# Designing a minibinder for a Microbulbifer DUF600 protein

The target is a DUF600 family protein from Microbulbifer.

Target sequence: MTEEQLIYKSIAQLIYNVTPDSRKKIHFIFFKKPHSHVTTIWNGNYLEKEGSFTLKHDASKAINDLFLTLYEKQSDFNLANWNVVHFILHENGSKFEIKYDFSSELDEKKLPFWKYCNRYKKPENKKAKFLRFLHFKWFRRA

Starting binder sequence: SDEPPTVDVDALVAQVLSFAKTPEDKVDVAMDLLVGAASPGVDLRNIAETIRRLAEVAAGVDEALERSYRRRLVEALREAKVIKDSELGPLLRS

All structures here, and all verdicts on whether a change strengthens, weakens or preserves binding, are computed rather than measured.

## Round 1

Q: True or false: with Phe19→Arg, Asp32→Glu and Val35→Ser, the binder is no longer predicted to bind as well as the template (the best design so far, here the starting one).

A: True; predicted binding is far weaker. In the template, Phe19 in helix 1 rests against the target's His37, Val38 and Asn64. In helix 2, Asp32 forms a salt bridge with target Lys33, and Val35 leans on target Trp114. The variant cannot be placed reliably on the target, and this round cannot apportion the blame.

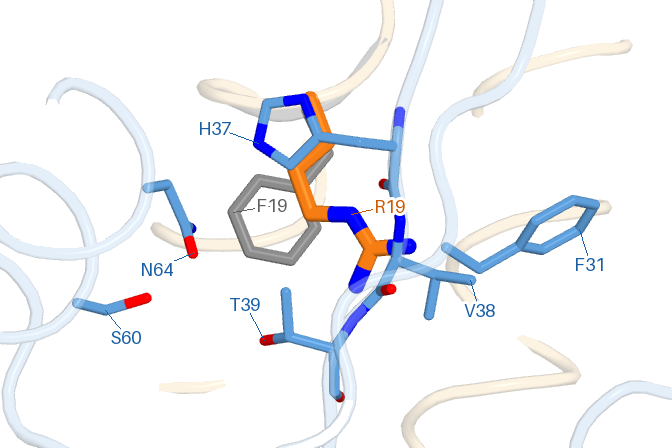
Phe19→Arg overlaid on the template's pose near target His37, Val38 and Asn64, with the old side chain gray, the new one orange and target residues blue. Dashes in these pictures mark polar contacts in a single prediction; the text goes by what most predictions agree on, which may be fewer bonds.

## Round 2

Q: Do Ala20→Ser, Asp25→Thr and Ala80→His compromise predicted binding relative to the template?

A: Yes, severely. Ala20, in a loop, and Asp25, in helix 2, only graze the target around Ser36, while Ala80 in helix 4 sits against target Trp114. The variant has no dependable binding position. Histidine may crowd the tryptophan, but any of the changes could be responsible.

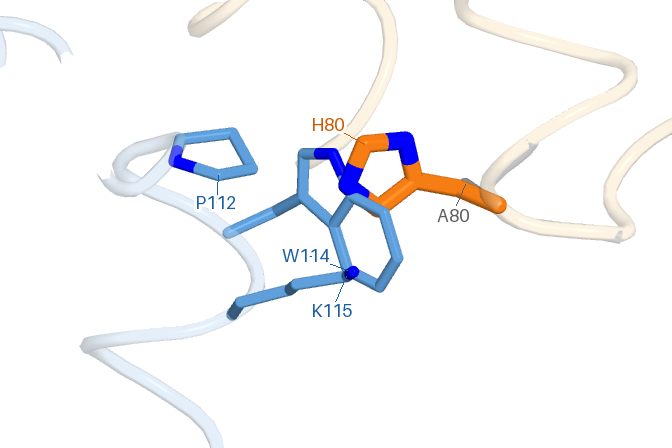
Ala80→His overlaid on the template's pose, with target Pro112, Trp114 and Lys115.

## Round 3

Q: How would you characterise the impact of Val35→Ser alone on the bound state?

A: The modelled bound state is greatly destabilised. Valine offers a nonpolar surface to the rings of target Trp114, which small, polar serine probably cannot replace. This change is enough by itself to leave the binder's placement uncertain.

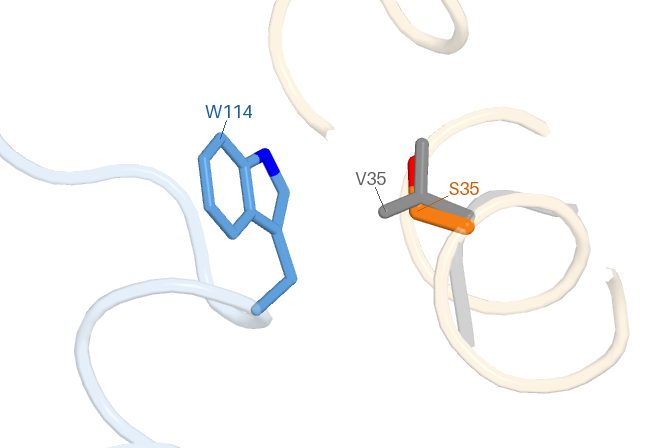
Val35→Ser overlaid on the template's pose, with target Trp114.

## Round 4

Q: True or false: with Ala11→Glu, the binder is expected to bind less well than the template.

A: True, much less well. Ala11 in helix 1 just brushes target Thr54, and with glutamate no trustworthy arrangement emerges. So faint a contact explains little, though a long, charged side chain may fit poorly beside this target loop.

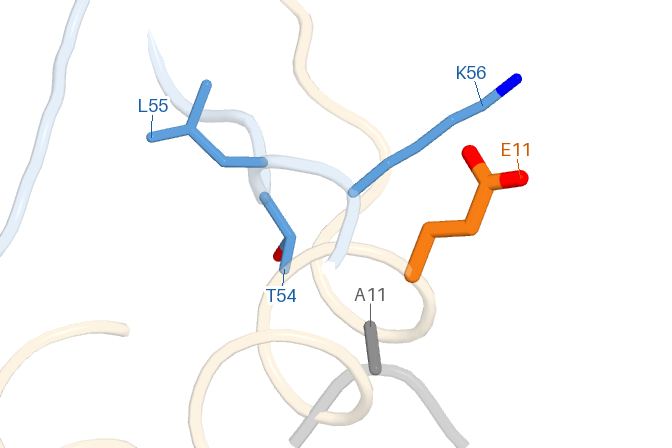
Ala11→Glu overlaid on the template's pose, with target Thr54, Leu55 and Lys56.

## Round 5

Q: Does Pro40→Asp compromise predicted binding?

A: Yes, heavily. Pro40 lies in the loop after helix 2, in marginal contact with target Lys49. Aspartate might seem a natural partner for lysine, yet the variant finds no clear seat on the target. Perhaps proline's rigidity helps shape the loop.

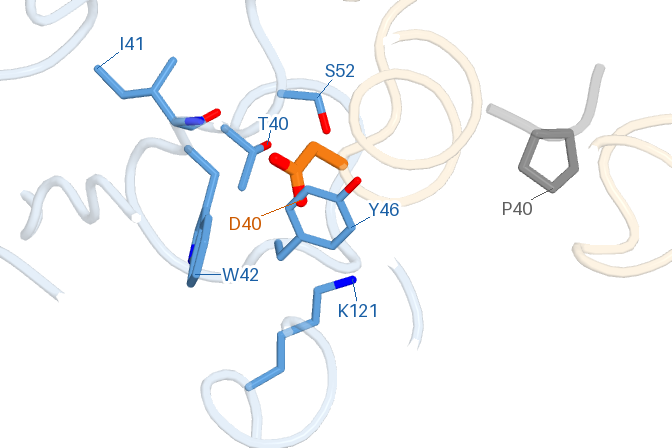
Pro40→Asp overlaid on the template's pose, with target Thr40, Ile41, Trp42 and Tyr46.

## Round 6

Q: What impact does Asp25→Ala have on the bound state?

A: It is predicted to destabilise it greatly. Asp25 only skims target His35 and Ser36, yet with alanine the binder's position becomes unreliable. The contacts do not account for this, although a polar group may be needed here.

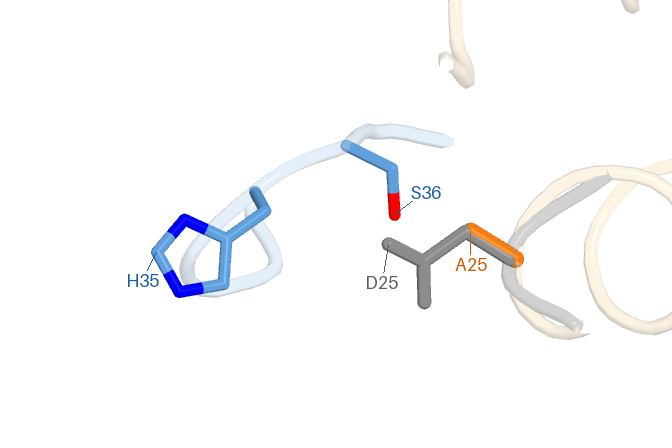
Asp25→Ala overlaid on the template's pose, with target His35 and Ser36.

## Round 7

Q: True or false: with Glu79→Ile, predicted binding falls short of the template's.

A: True, by a wide margin. Glu79 in helix 4 lies against target Trp114. Isoleucine might look suited to an aromatic neighbour, but no convincing complex results. Glutamate's reach, or its charge near target Lys115, may matter more than extra hydrophobicity.

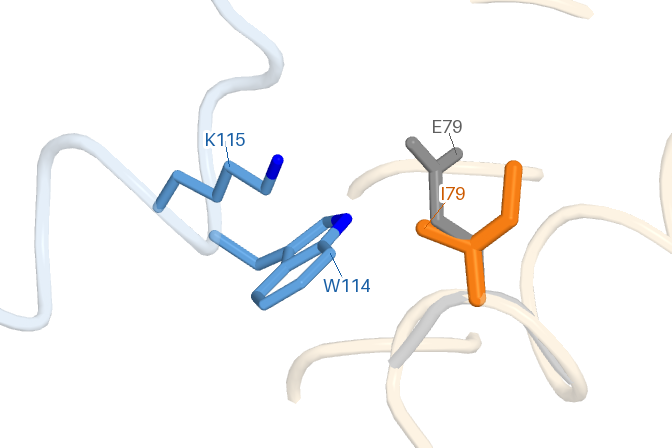
Glu79→Ile overlaid on the template's pose, with target Trp114 and Lys115.

## Round 8

Q: Does Phe19→Arg on its own compromise predicted binding?

A: Yes, drastically. Besides its ring contacts, Phe19 makes a backbone-to-backbone hydrogen bond with target His37. With arginine, the binder's placement is uncertain. A long, positively charged side chain probably suits this spot beside the target's strand poorly.

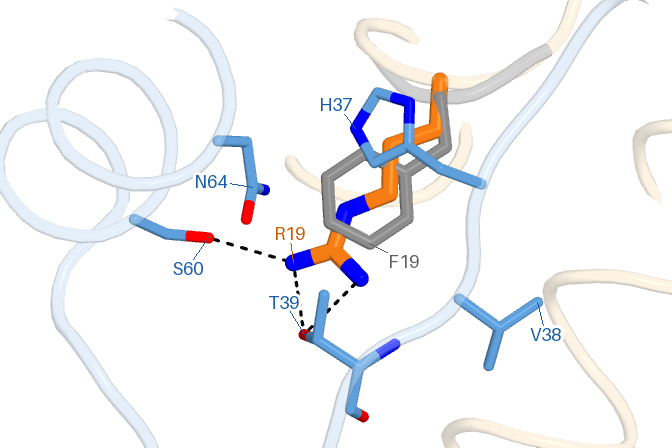
Phe19→Arg, with target His37, Val38, Thr39, Ser60 and Asn64.

## Round 9

Q: How would you characterise the impact of Phe19→Asn on the bound state?

A: The modelled bound state is greatly stabilised. Asn19 keeps the backbone pairing with target His37 and adds hydrogen bonds to that residue's backbone and side chain, while giving up target Val38 and Asn64. A short amide, able to both donate and accept hydrogen bonds, seems well matched to this strand.

Elsewhere, binder Gln15 and Asp32 gain hydrogen bonds to the backbones of target Leu55 and Trp114, respectively, though binder Asp28 and Asp32 lose their salt bridges to target Lys33. This variant becomes the template.

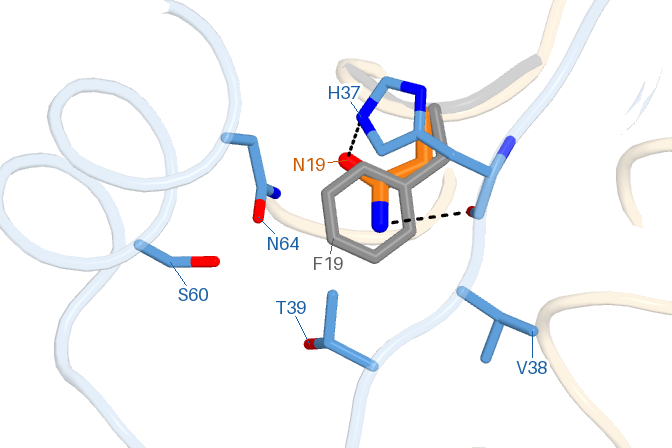
Phe19→Asn, with target His37, Val38, Thr39, Ser60 and Asn64.

## Round 10

Q: True or false: with Ala11→Asn, the binder is no longer expected to bind as well as the template.

A: False; it is predicted to bind better. Where alanine hardly reached the target, Asn11 hydrogen-bonds to the backbone of target Leu55 and His57 and rests against Lys56. Unlike the glutamate of round 4, asparagine can donate hydrogen bonds, which may explain the difference. Binder Asp8 also gains a salt bridge to target Lys56, and Asp28 regains its bridge to target Lys33. The change is carried forward.

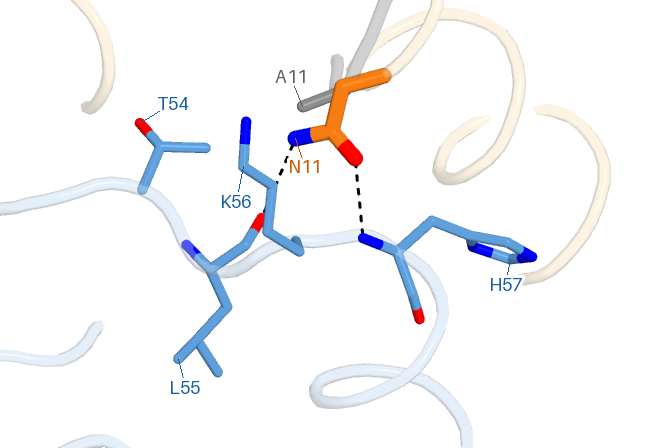
Ala11→Asn, with target Thr54, Leu55, Lys56 and His57.

## Round 11

Q: Do Asn19→Val, Val29→Asn and Lys81→Glu compromise predicted binding?

A: Yes, they weaken it. Val19 still touches target His37 but loses every hydrogen bond to it, a plausible cause that is not isolated here. In helix 2, Asn29 trades nonpolar contact with target Val38 for a hydrogen bond to target Ser36. Loop residue 81, formerly grazing target Lys49, now has no lasting contact. The template stays.

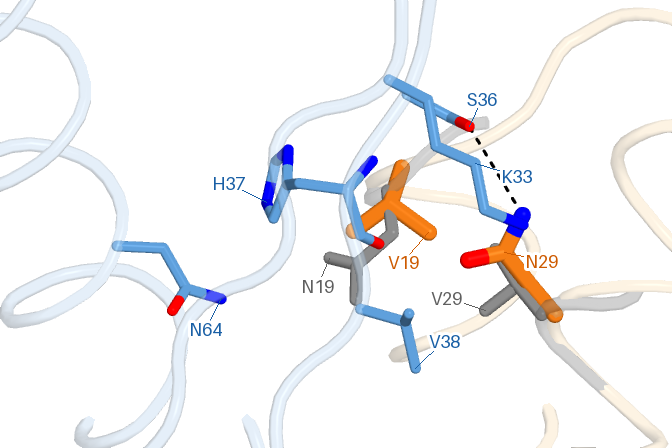
Asn19→Val and Val29→Asn, with target Lys33, Ser36, His37 and Val38.

## Round 12

Q: How do Gly36→His, Arg70→Lys and Val82→Ile affect the bound state?

A: Together they are predicted to stabilise it. Gly36 in helix 2 scarcely met target Thr54. His36 nestles among target Thr40, Ile41, Trp42 and Ser52 and hydrogen-bonds to the backbone of Ile41 and Phe53, so its polar ring appears to fill an empty space. The backbones of binder residues 35, 36 and 38 also bond to target Lys49.

Position 70 in helix 4 has no steady contact before or after, and Ile82, in a loop, only brushes target Lys49. His36 is the likeliest contributor, but it is not tested alone. All three changes enter the template.

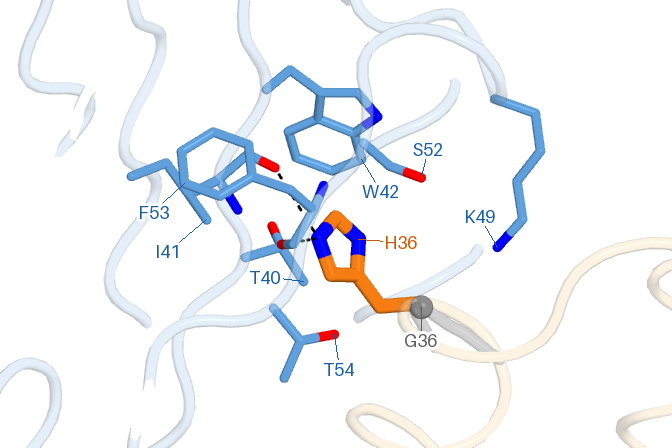
Gly36→His, with target Thr40, Ile41, Trp42, Lys49, Ser52 and Phe53.

## Round 13

Q: True or false: with Ser18→Ala, Leu33→Tyr and Glu79→Gln, the binder is expected to bind less well than the template.

A: True, far less well. Position 18 in helix 1 remains peripheral. Tyr33 in helix 2 keeps leucine's contact with target Val38 and adds hydrogen bonds to target Thr39. However, Gln79 offers only a hydrogen bond where the template's Glu79 forms a salt bridge with target Lys115. Binder Asn19 also loses its side-chain bond to the backbone of target His37, and binder Asp25 its salt bridge to target Lys33. These losses may outweigh the gains, though no one change can be blamed.

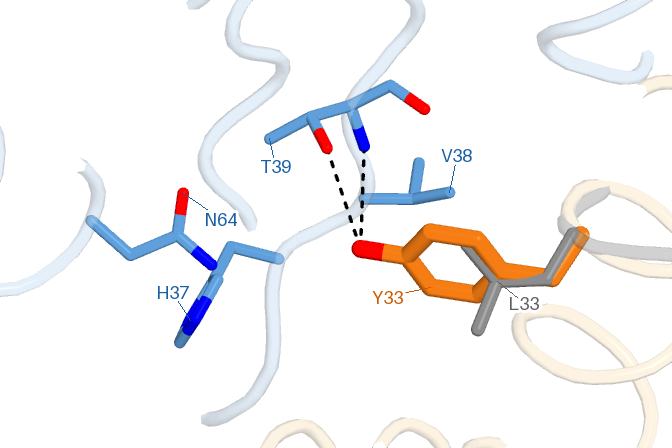
Leu33→Tyr, with target His37, Val38, Thr39 and Asn64.

## Round 14

Q: Does Asp25→Asn compromise predicted binding?

A: No, it roughly matches the template, which is retained. The salt bridge to target Lys33 becomes a hydrogen bond, and contact with target Ser36 persists. Together with the alanine result on the starting design, this suggests that polarity matters more here than charge.

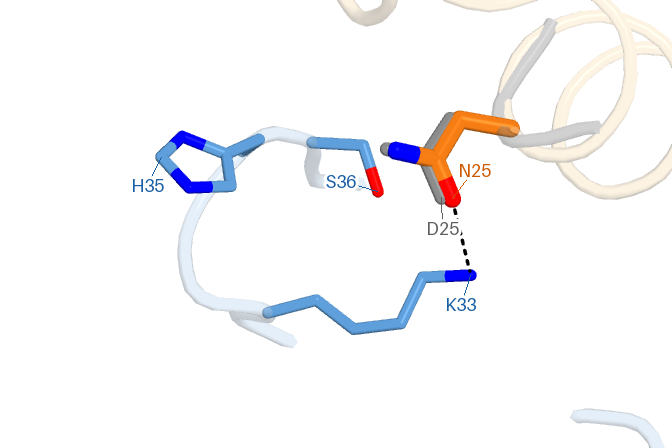
Asp25→Asn, with target Lys33, His35 and Ser36.

## Round 15

Q: How would you characterise the impact of Asn11→Gln, Leu12→His and Ala37→Gln?

A: The modelled bound state is greatly destabilised, with no reliable placement. Glutamine's extra length may spoil the bonds Asn11 makes to the target backbone. Leu12 in helix 1 and Ala37 in helix 2 only graze the target near Thr54, but their replacements could also be responsible.

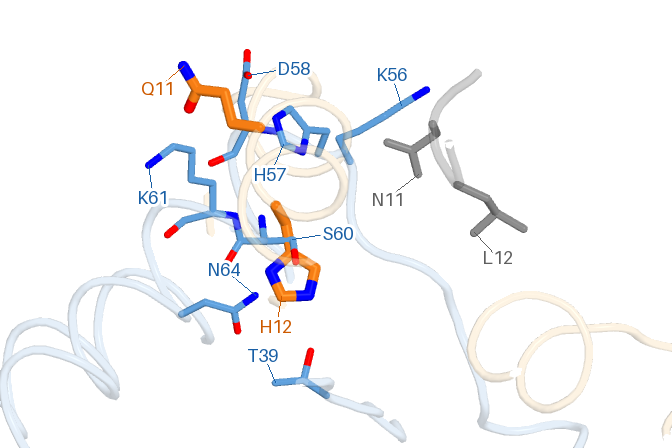
Asn11→Gln and Leu12→His overlaid on the template's pose, with target Thr39, Lys56, His57 and Ser60.

## Round 16

Q: True or false: with Ala37→Leu, predicted binding falls below the template's.

A: True, far below. Alanine lightly touches target Lys49 and Thr54, whereas leucine presses against target Phe53 and Thr54. The added contact does not explain the loss, though bulk here may strain the fit around neighbouring binder His36.

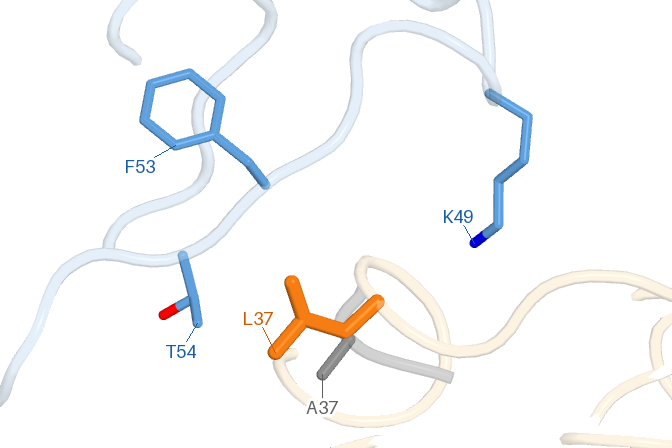
Ala37→Leu, with target Lys49, Phe53 and Thr54.

## Round 17

Q: Do Asn11→Glu, Asn19→Tyr and Asp32→Met compromise predicted binding?

A: Yes, severely, leaving the binder's position unresolved. Both asparagines that bond to the target backbone are replaced, as is Asp32, which bonds to the backbone of target Trp114 and touches Val38 and Phe113. Losing these polar anchors is a plausible cause, but their separate effects are unknown.

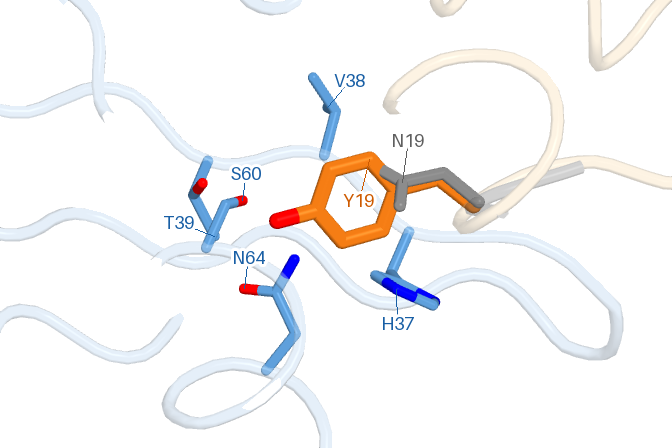
Asn19→Tyr overlaid on the template's pose, with target His37, Val38, Thr39, Ser60 and Asn64.

## What this target wants from a binder

The best design is the template from round 12, carrying Ala11→Asn, Phe19→Asn, Gly36→His, Arg70→Lys and Val82→Ile. It is predicted to bind far better than the starting design, and its interface is modelled with confidence.

Final binder sequence: SDEPPTVDVDNLVAQVLSNAKTPEDKVDVAMDLLVHAASPGVDLRNIAETIRRLAEVAAGVDEALERSYKRRLVEALREAKIIKDSELGPLLRS

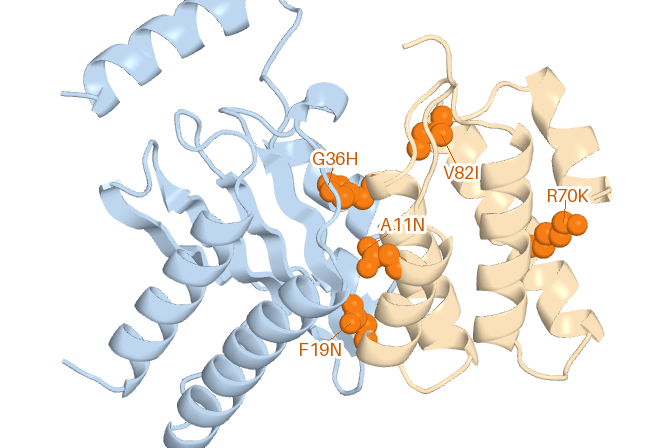
The whole final complex, with the target pale blue, the binder pale orange and side chains that differ from the start as orange spheres.

The predictions favor compact polar side chains that reach the target's backbone: Asn11 at the target's Leu55–His57 stretch, Asn19 at target His37 and, with less direct evidence, His36 at target Ile41 and Phe53.

They also favor keeping nonpolar Val35 and Glu79 against target Trp114. In the final model, binder Met31 and Ala80 share that tryptophan, while Val29, Asp32 and Leu33 cover target Val38. Binder Asp8, Asp28 and Glu79 pair with target Lys56, Lys33 and Lys115, respectively, and binder position 25 accepts either aspartate or asparagine.

In the binder, the predictions argue against glutamate at 11, arginine at 19, alanine at 25, serine at 35, leucine at 37, aspartate at 40 and isoleucine at 79. Several of these replace residues that hardly touched the target, so a light contact is no guarantee that a position can be changed freely.